Researcher: The target is a zinc finger CHC2-type domain-containing protein from a Planctomycetota bacterium: MPGVDFDLLRSEITMQQVLDEIGFRATHRDGDQLRGPCQVHGSTSPHSRACSVNLREGRYYCHKCKSHGNQLELYAAVKNTTVYQAAVDLCHALGRDVPWITRW

The starting nanobody, numbered sequentially, is: EVQLVESGGGLVQPGGSLRLSCAASGGAISDYVMGWFRQAPGKEREFVAAILVVLGKTAYADSVKGRFTISADNSKNTAYLQMNSLKPEDTAVYYCAKRDYRGNVDWGQGTLVTVSS

Predicted starting complex, target first:
Amino acid sequence: MPGVDFDLLRSEITMQQVLDEIGFRATHRDGDQLRGPCQVHGSTSPHSRACSVNLREGRYYCHKCKSHGNQLELYAAVKNTTVYQAAVDLCHALGRDVPWITRW
Amino acid sequence: EVQLVESGGGLVQPGGSLRLSCAASGGAISDYVMGWFRQAPGKEREFVAAILVVLGKTAYADSVKGRFTISADNSKNTAYLQMNSLKPEDTAVYYCAKRDYRGNVDWGQGTLVTVSS
Repeated sequence: MPGVDFDLLRSEITMQQVLDEIGFRATHRDGDQLRGPCQVHGSTSPHSRACSVNLREGRYYCHKCKSHGNQLELYAAVKNTTVYQAAVDLCHALGRDVPWITRW
Repeated sequence: EVQLVESGGGLVQPGGSLRLSCAASGGAISDYVMGWFRQAPGKEREFVAAILVVLGKTAYADSVKGRFTISADNSKNTAYLQMNSLKPEDTAVYYCAKRDYRGNVDWGQGTLVTVSS
């Protein structure tokens, strides 16, 4: 069965790496908790705090458009693509092998 | 809710060919792995073929390699199974399935393929 090892990929690609790839700029930081403009719906203000990101847990939530999830889902939402395609694209952008699996 | 409707089953002679179709509605097949399984009378459902649609990666059961080909057409939101060189052992109800990246699986209702003289 063709597929991608998403558990492995989530453990090896960090939220910070994804934030760098999409150009997220935190406007506020408290430890591992970041706030800043949302890249999913496209915040109009560079001072926006609409998107909340937790670096330790690898999760995001936009208080305006309600988009949320892990770092792979964030990349997929920003790029408007499937999670499968996002995983491949992220691996390529970071110079890493795609962790293919063959089980259903 | 994504629904899967199989078609193309029927009676065919050994050595013949059939093409099964699995039309999806309620969601784009490019978001999924599309698969075909089969169940002969008195046997467990077994894997036949799968395609990770957005990337075109395929896998086949050893029993069908070289004879069956899975494909997908995004414009028709349909997956296909081309079955060539059919044998009586291929007689079964064929089920289409889809699997998302989280592992959730949905099944079609099945289409009967009978390979007999």

Modeller: Every structure and binding effect here is predicted by computation, not measured.

Researcher: Does the nanobody's Leu55→Phe, Tyr101→Leu variant show enhanced affinity over the starting design?

Modeller: No, predicted affinity is greatly diminished. Originally, Leu55 in CDR2 rests against target Val88 and Trp100, while Tyr101 in CDR3 contacts target Phe6, Val83 and Tyr84 and hydrogen-bonds to Glu73. Leucine cannot make that bond, but the variant has no reliable pose to show what fails. The starting design remains the incumbent.

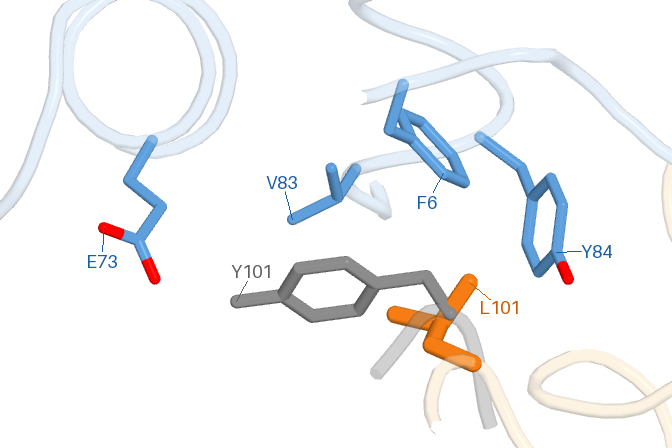
Tyr101→Leu is shown with the old side chain gray, the new one orange, and target Phe6, Glu73, Val83 and Tyr84 blue. Here and below, any dashes link polar atoms that lie close in one sampled model; the description keeps to bonds found in a majority of the models.

Researcher: Can the Leu55→Lys, Tyr101→Phe variant out-bind the incumbent?

Modeller: No, it is predicted to fall far short, and its placement is uncertain. Phenylalanine keeps the ring but lacks the hydroxyl for target Glu73, while lysine brings charge to a hydrophobic contact. Either could be costly.

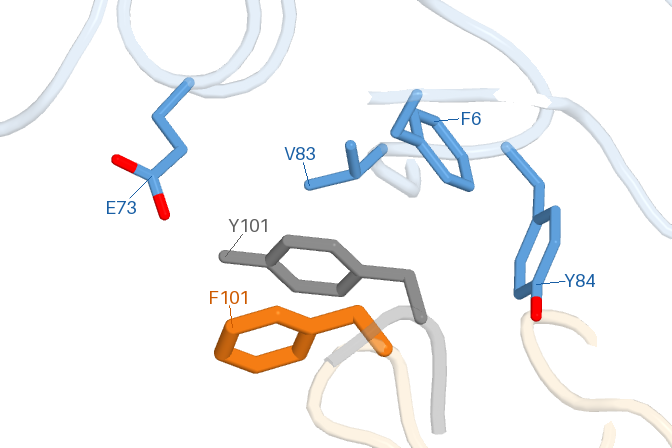
Tyr101→Phe is overlaid on the earlier pose beside target Phe6, Glu73, Val83 and Tyr84.

Researcher: Does the Gly35→Tyr, Ala59→Trp variant gain or lose affinity?

Modeller: It gains a great deal of predicted affinity and becomes the incumbent. In CDR1, Gly35 only grazes target Trp104, whereas tyrosine meets target Met1 and Pro2 and hydrogen-bonds to the Pro2 backbone. In CDR2, Ala59 touches target Met1, whereas tryptophan covers Pro2, Gly3 and Trp100. The pose shifts: binder Phe37 trades target Trp104 for Met1, and binder Phe47 picks up target Pro2 and Trp104 as binder Val33 loses them. The new rings plausibly fill space around the target's N-terminus.

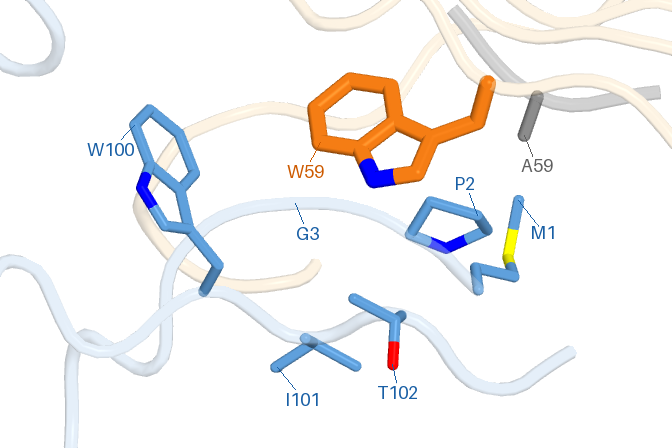
Ala59→Trp is shown with target Met1, Pro2, Gly3 and Trp100.

Researcher: How should the Asp100→Val, Tyr101→Lys variant rank against the incumbent?

Modeller: Far below it in predicted binding, with no dependable pose. Binder Asp100 in CDR3 only brushes target Tyr84, but binder Tyr101 contacts target Phe6, Val83 and Glu73. Lysine could in principle pair with that glutamate, but it cannot supply a ring's flat surface.

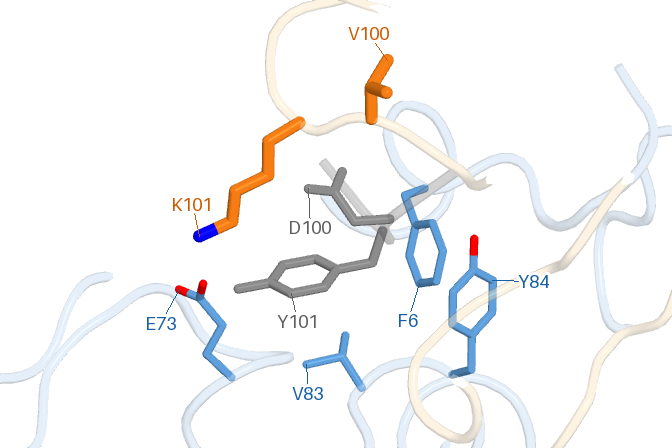
Tyr101→Lys and Asp100→Val are overlaid on the earlier pose near target Phe6, Glu73, Val83 and Tyr84.

Researcher: How does binding shift, if at all, with Leu52→Ile?

Modeller: Predicted binding shifts upward, and this variant becomes the incumbent. Isoleucine keeps this CDR2 position's contacts with target Tyr84 and Trp100 and adds Gly3. Binder Ala50 gains target Pro2 and binder Leu55 gains target Gln85 and Trp100, though binder Arg99 loses its backbone hydrogen bond to target Tyr84. Branching nearer the backbone may give a snugger fit.

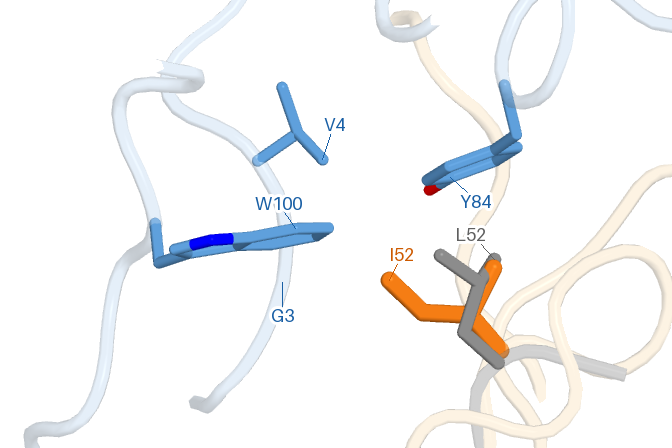
Leu52→Ile is shown among target Gly3, Val4, Tyr84 and Trp100.

Researcher: Does the Ile52→Lys, Asp100→Trp variant show enhanced affinity?

Modeller: No, computed affinity is sharply diminished, and no trustworthy pose emerges. Lysine would put a charge where isoleucine lies against target Tyr84 and Trp100, and tryptophan adds bulk where binder Asp100 hardly reaches the target. Their effects cannot be separated.

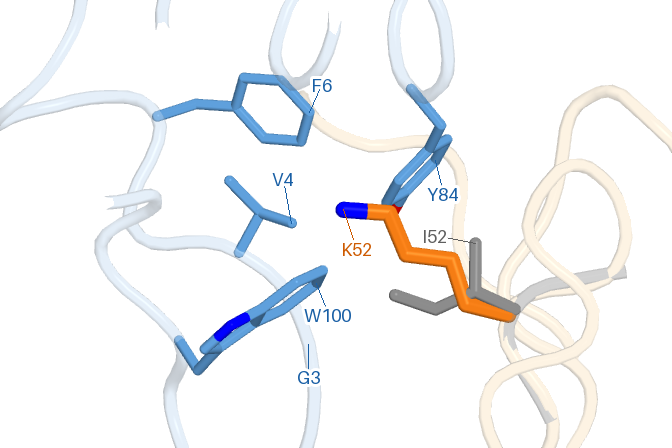
Ile52→Lys is overlaid on the earlier pose among target Gly3, Tyr84 and Trp100.

Researcher: Can the Val54→Leu, Leu55→Met variant out-bind the incumbent?

Modeller: No, it falls far short in the prediction. In CDR2, position 54 trades target Thr82 for Tyr84 while keeping Gln85, and position 55 keeps target Val88 and Trp100 but loses Gln85. Binder Trp59 also loses target Thr102. These modest changes do not readily explain so large a drop.

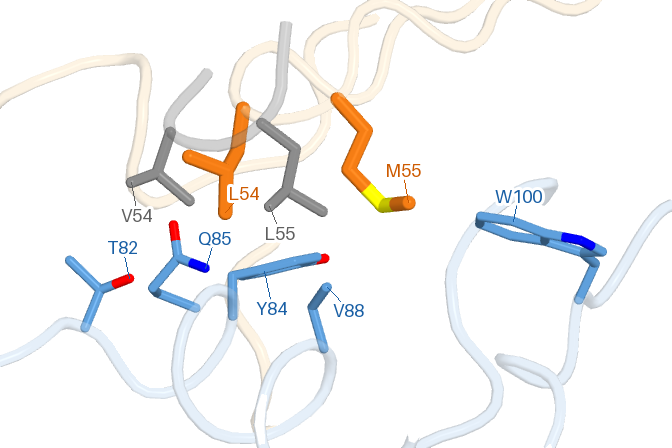
Val54→Leu and Leu55→Met are shown with target Thr82, Tyr84, Gln85, Val88 and Trp100.

Researcher: Explain whether the Tyr32→Phe, Tyr101→Arg variant gains or loses affinity.

Modeller: It loses predicted affinity heavily and cannot be placed with confidence. Tyr32 in CDR1 only skims target Tyr84, so I suspect position 101 more. Arginine complements the charge of target Glu73, but may not reproduce tyrosine's fit against target Phe6, Val83 and Tyr84.

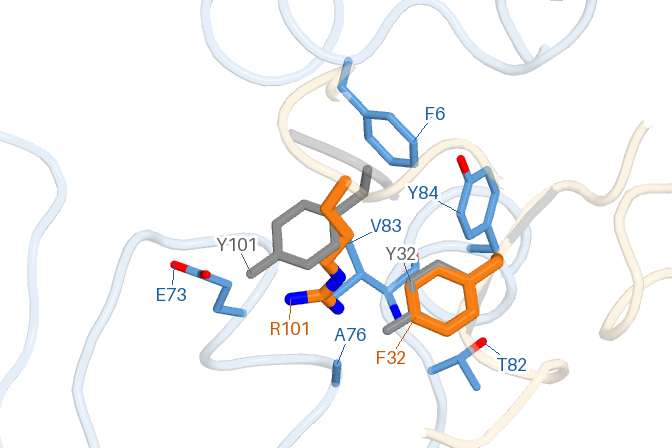
Tyr101→Arg and Tyr32→Phe are overlaid on the earlier pose near target Phe6, Glu73, Val83 and Tyr84.

Researcher: Where does the Leu55→Ser, Tyr101→Arg variant rank?

Modeller: Far below the incumbent in modelled binding, again without a reliable pose. Besides losing the ring at 101, it puts a small polar residue where leucine meets target Gln85, Val88 and Trp100. Both mutations probably sacrifice hydrophobic packing.

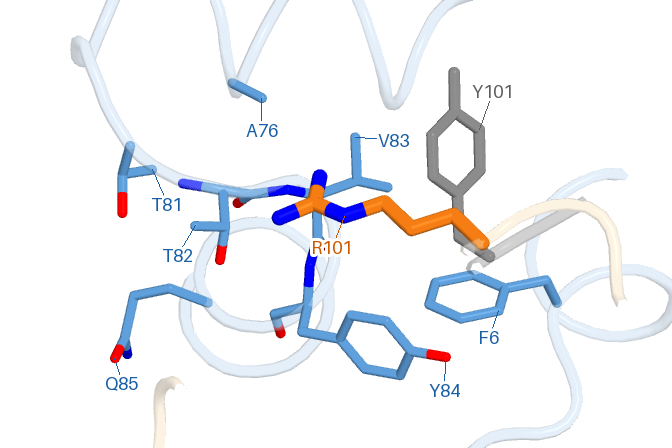
Tyr101→Arg is overlaid on the earlier pose beside target Phe6, Val83 and Tyr84.

Researcher: Can you tell me how binding shifts with Tyr32→Leu and Val33→Leu?

Modeller: It shifts downward in the prediction. Both CDR1 positions still meet target Tyr84, position 32 only marginally, as before. Elsewhere, binder Asp31 gains target Thr82, but binder Ala50 loses target Pro2 and binder Ile52 loses target Gly3 and Trp100. Reshaping CDR1 may unseat the neighbouring CDR2.

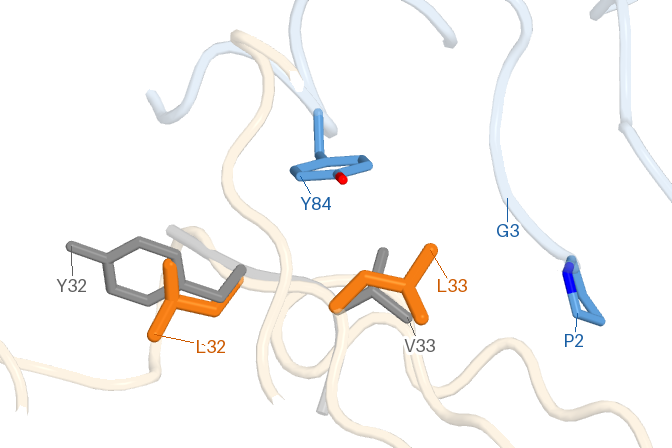
Val33→Leu and Tyr32→Leu are shown with target Pro2, Gly3 and Tyr84.

Researcher: Does the Ser30→Arg, Trp59→Ala variant show enhanced affinity over the incumbent?

Modeller: No, expected affinity is much diminished. Ser30 in CDR1 scarcely reaches target Thr82, while arginine hydrogen-bonds to target Gln85. Alanine at 59, however, keeps only target Pro2, giving up Gly3, Trp100 and Thr102. That lost surface probably outweighs the new bond.

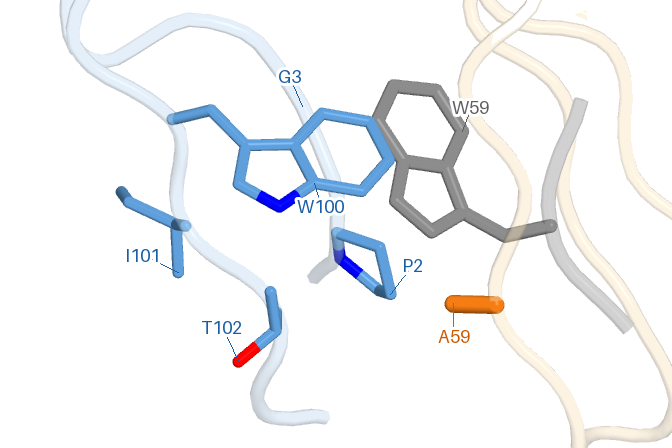
Trp59→Ala is shown with target Pro2, Gly3, Trp100 and Thr102.

Researcher: Can the Ser30→Arg, Val105→Gln variant out-bind the incumbent?

Modeller: Yes, it is predicted to, and both mutations carry forward. Here Arg30 merely grazes target Thr82, like serine, without the bond to Gln85. Gln105 in CDR3 lies against target Met1, like valine. The contacts do not explain the gain, and neither mutation can be credited alone.

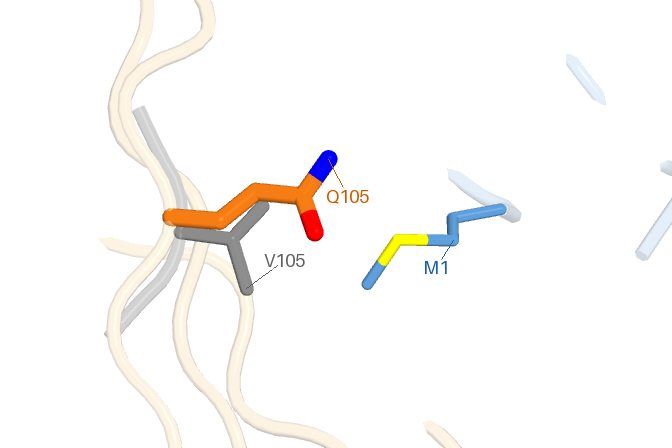
Val105→Gln is shown beside target Met1.

Researcher: Does the Ala50→Leu variant gain or lose affinity?

Modeller: It loses a great deal of computed affinity, and its pose is unresolved. Ala50 in CDR2 sits against target Pro2, which binder Tyr35, Phe47 and Trp59 also surround. There is probably room for a methyl group but not for leucine.

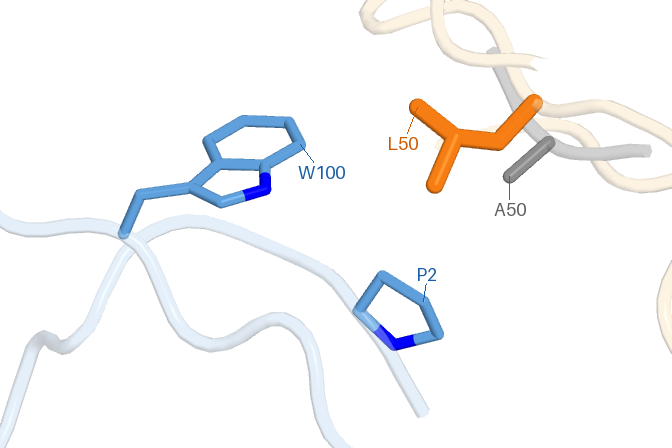
Ala50→Leu is shown with target Pro2 and Trp100.

Researcher: How should the Asp31→Gln, Ala50→Pro variant be ranked?

Modeller: Far below the incumbent in predicted binding, with no credible placement. Asp31 in CDR1 makes only glancing contact with target Thr82 and Tyr84. Proline at 50 removes a backbone hydrogen-bond donor and could distort the strand facing target Pro2, though its effect is not isolated.

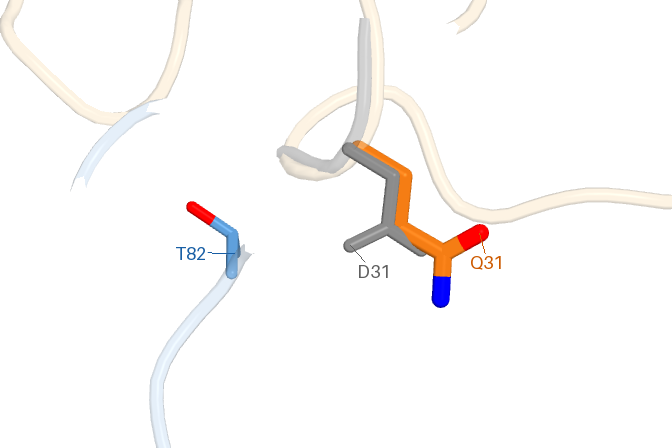
Asp31→Gln is overlaid on the earlier pose beside target Thr82.

Researcher: How does binding shift, if at all, with Tyr35→Arg?

Modeller: Modelled binding shifts steeply downward, leaving no dependable pose. Tyrosine lies against target Met1 and Pro2 and bonds to the Pro2 backbone. Arginine can also donate hydrogen bonds, but its flexible, charged chain seems poorly suited to these nonpolar neighbours.

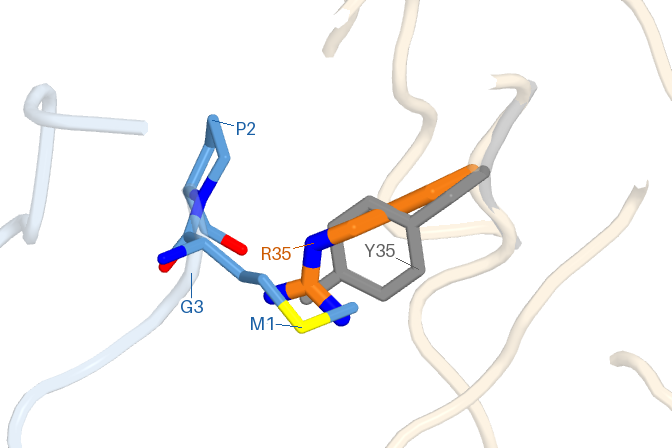
Tyr35→Arg is shown with target Met1, Pro2 and Gly3.

Researcher: Does Trp59→Ala alone enhance affinity over the incumbent?

Modeller: No, predicted affinity is greatly diminished. Alanine again retains target Pro2 but loses Gly3, Trp100 and Thr102. Binder Tyr35 also loses its packing against target Pro2, and binder Val54 loses target Thr82. This isolates the tryptophan's importance and suggests that it helps seat other interface residues.

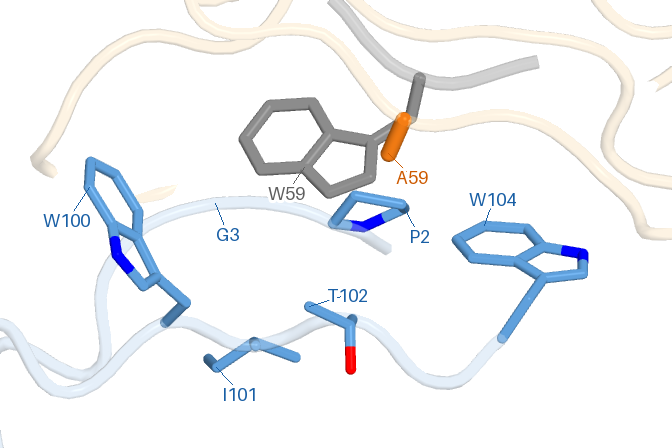
Trp59→Ala is shown among target Pro2, Gly3, Trp100, Thr102 and Trp104.

Researcher: Can the Tyr35→Gly, Trp59→Ala variant out-bind the incumbent?

Modeller: No, it is expected to fall far short. Gly35 gives up target Met1 and Pro2, including the hydrogen bond, and just brushes Trp104. Ala59 reaches only target Met1 and Pro2. Binder Phe37 regains target Trp104 while binder Phe47 loses it, echoing the starting arrangement, so the two rings together appear to sustain the shifted pose.

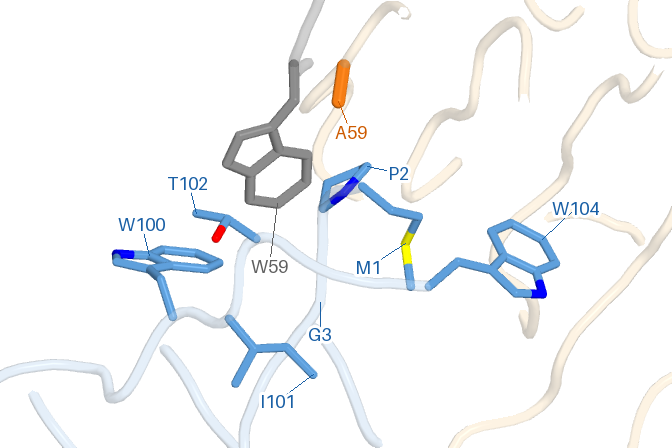
Trp59→Ala is shown with target Met1, Pro2, Gly3, Trp100 and Trp104.

Researcher: Which design is best overall?

Modeller: The incumbent carrying Ser30→Arg, Gly35→Tyr, Leu52→Ile, Ala59→Trp and Val105→Gln has a confidently modelled interface and far better predicted binding than the start: EVQLVESGGGLVQPGGSLRLSCAASGGAIRDYVMYWFRQAPGKEREFVAAIIVVLGKTWYADSVKGRFTISADNSKNTAYLQMNSLKPEDTAVYYCAKRDYRGNQDWGQGTLVTVSS

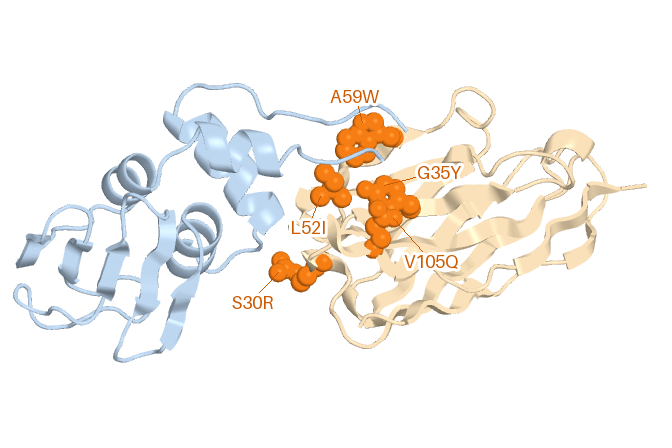
The final complex shows the target pale blue and the binder pale orange, with side chains that differ from the start as orange spheres.

Researcher: What does this target want from a binder?

Modeller: The predictions favor aromatic side chains around the target's N-terminus: binder Tyr35 against target Met1 and Pro2, with its hydrogen bond to the backbone, and binder Trp59 spanning target Pro2, Gly3, Trp100 and Thr102. The binder's framework Phe37 and Phe47 and its small Ala50 complete that enclosure.

They also favor compact, branched hydrophobic residues along target Tyr84, Gln85, Val88 and Trp100, namely binder Val33, Ile52, Val54 and Leu55, with isoleucine preferred to leucine at 52. Target Glu73 takes a salt bridge from binder Arg102 and a hydrogen bond from binder Tyr101, whose ring meets target Phe6, Val83 and Tyr84. Every variant replacing that tyrosine fares far worse, though each carries a second mutation. Binder Arg30 and Gln105 are favored as a pair, for unclear reasons.

The predictions argue against enlarging binder position 50, shrinking 59 or putting arginine at 35. Less directly, they discourage replacing Tyr101 or introducing charged or polar side chains at 52 and 55.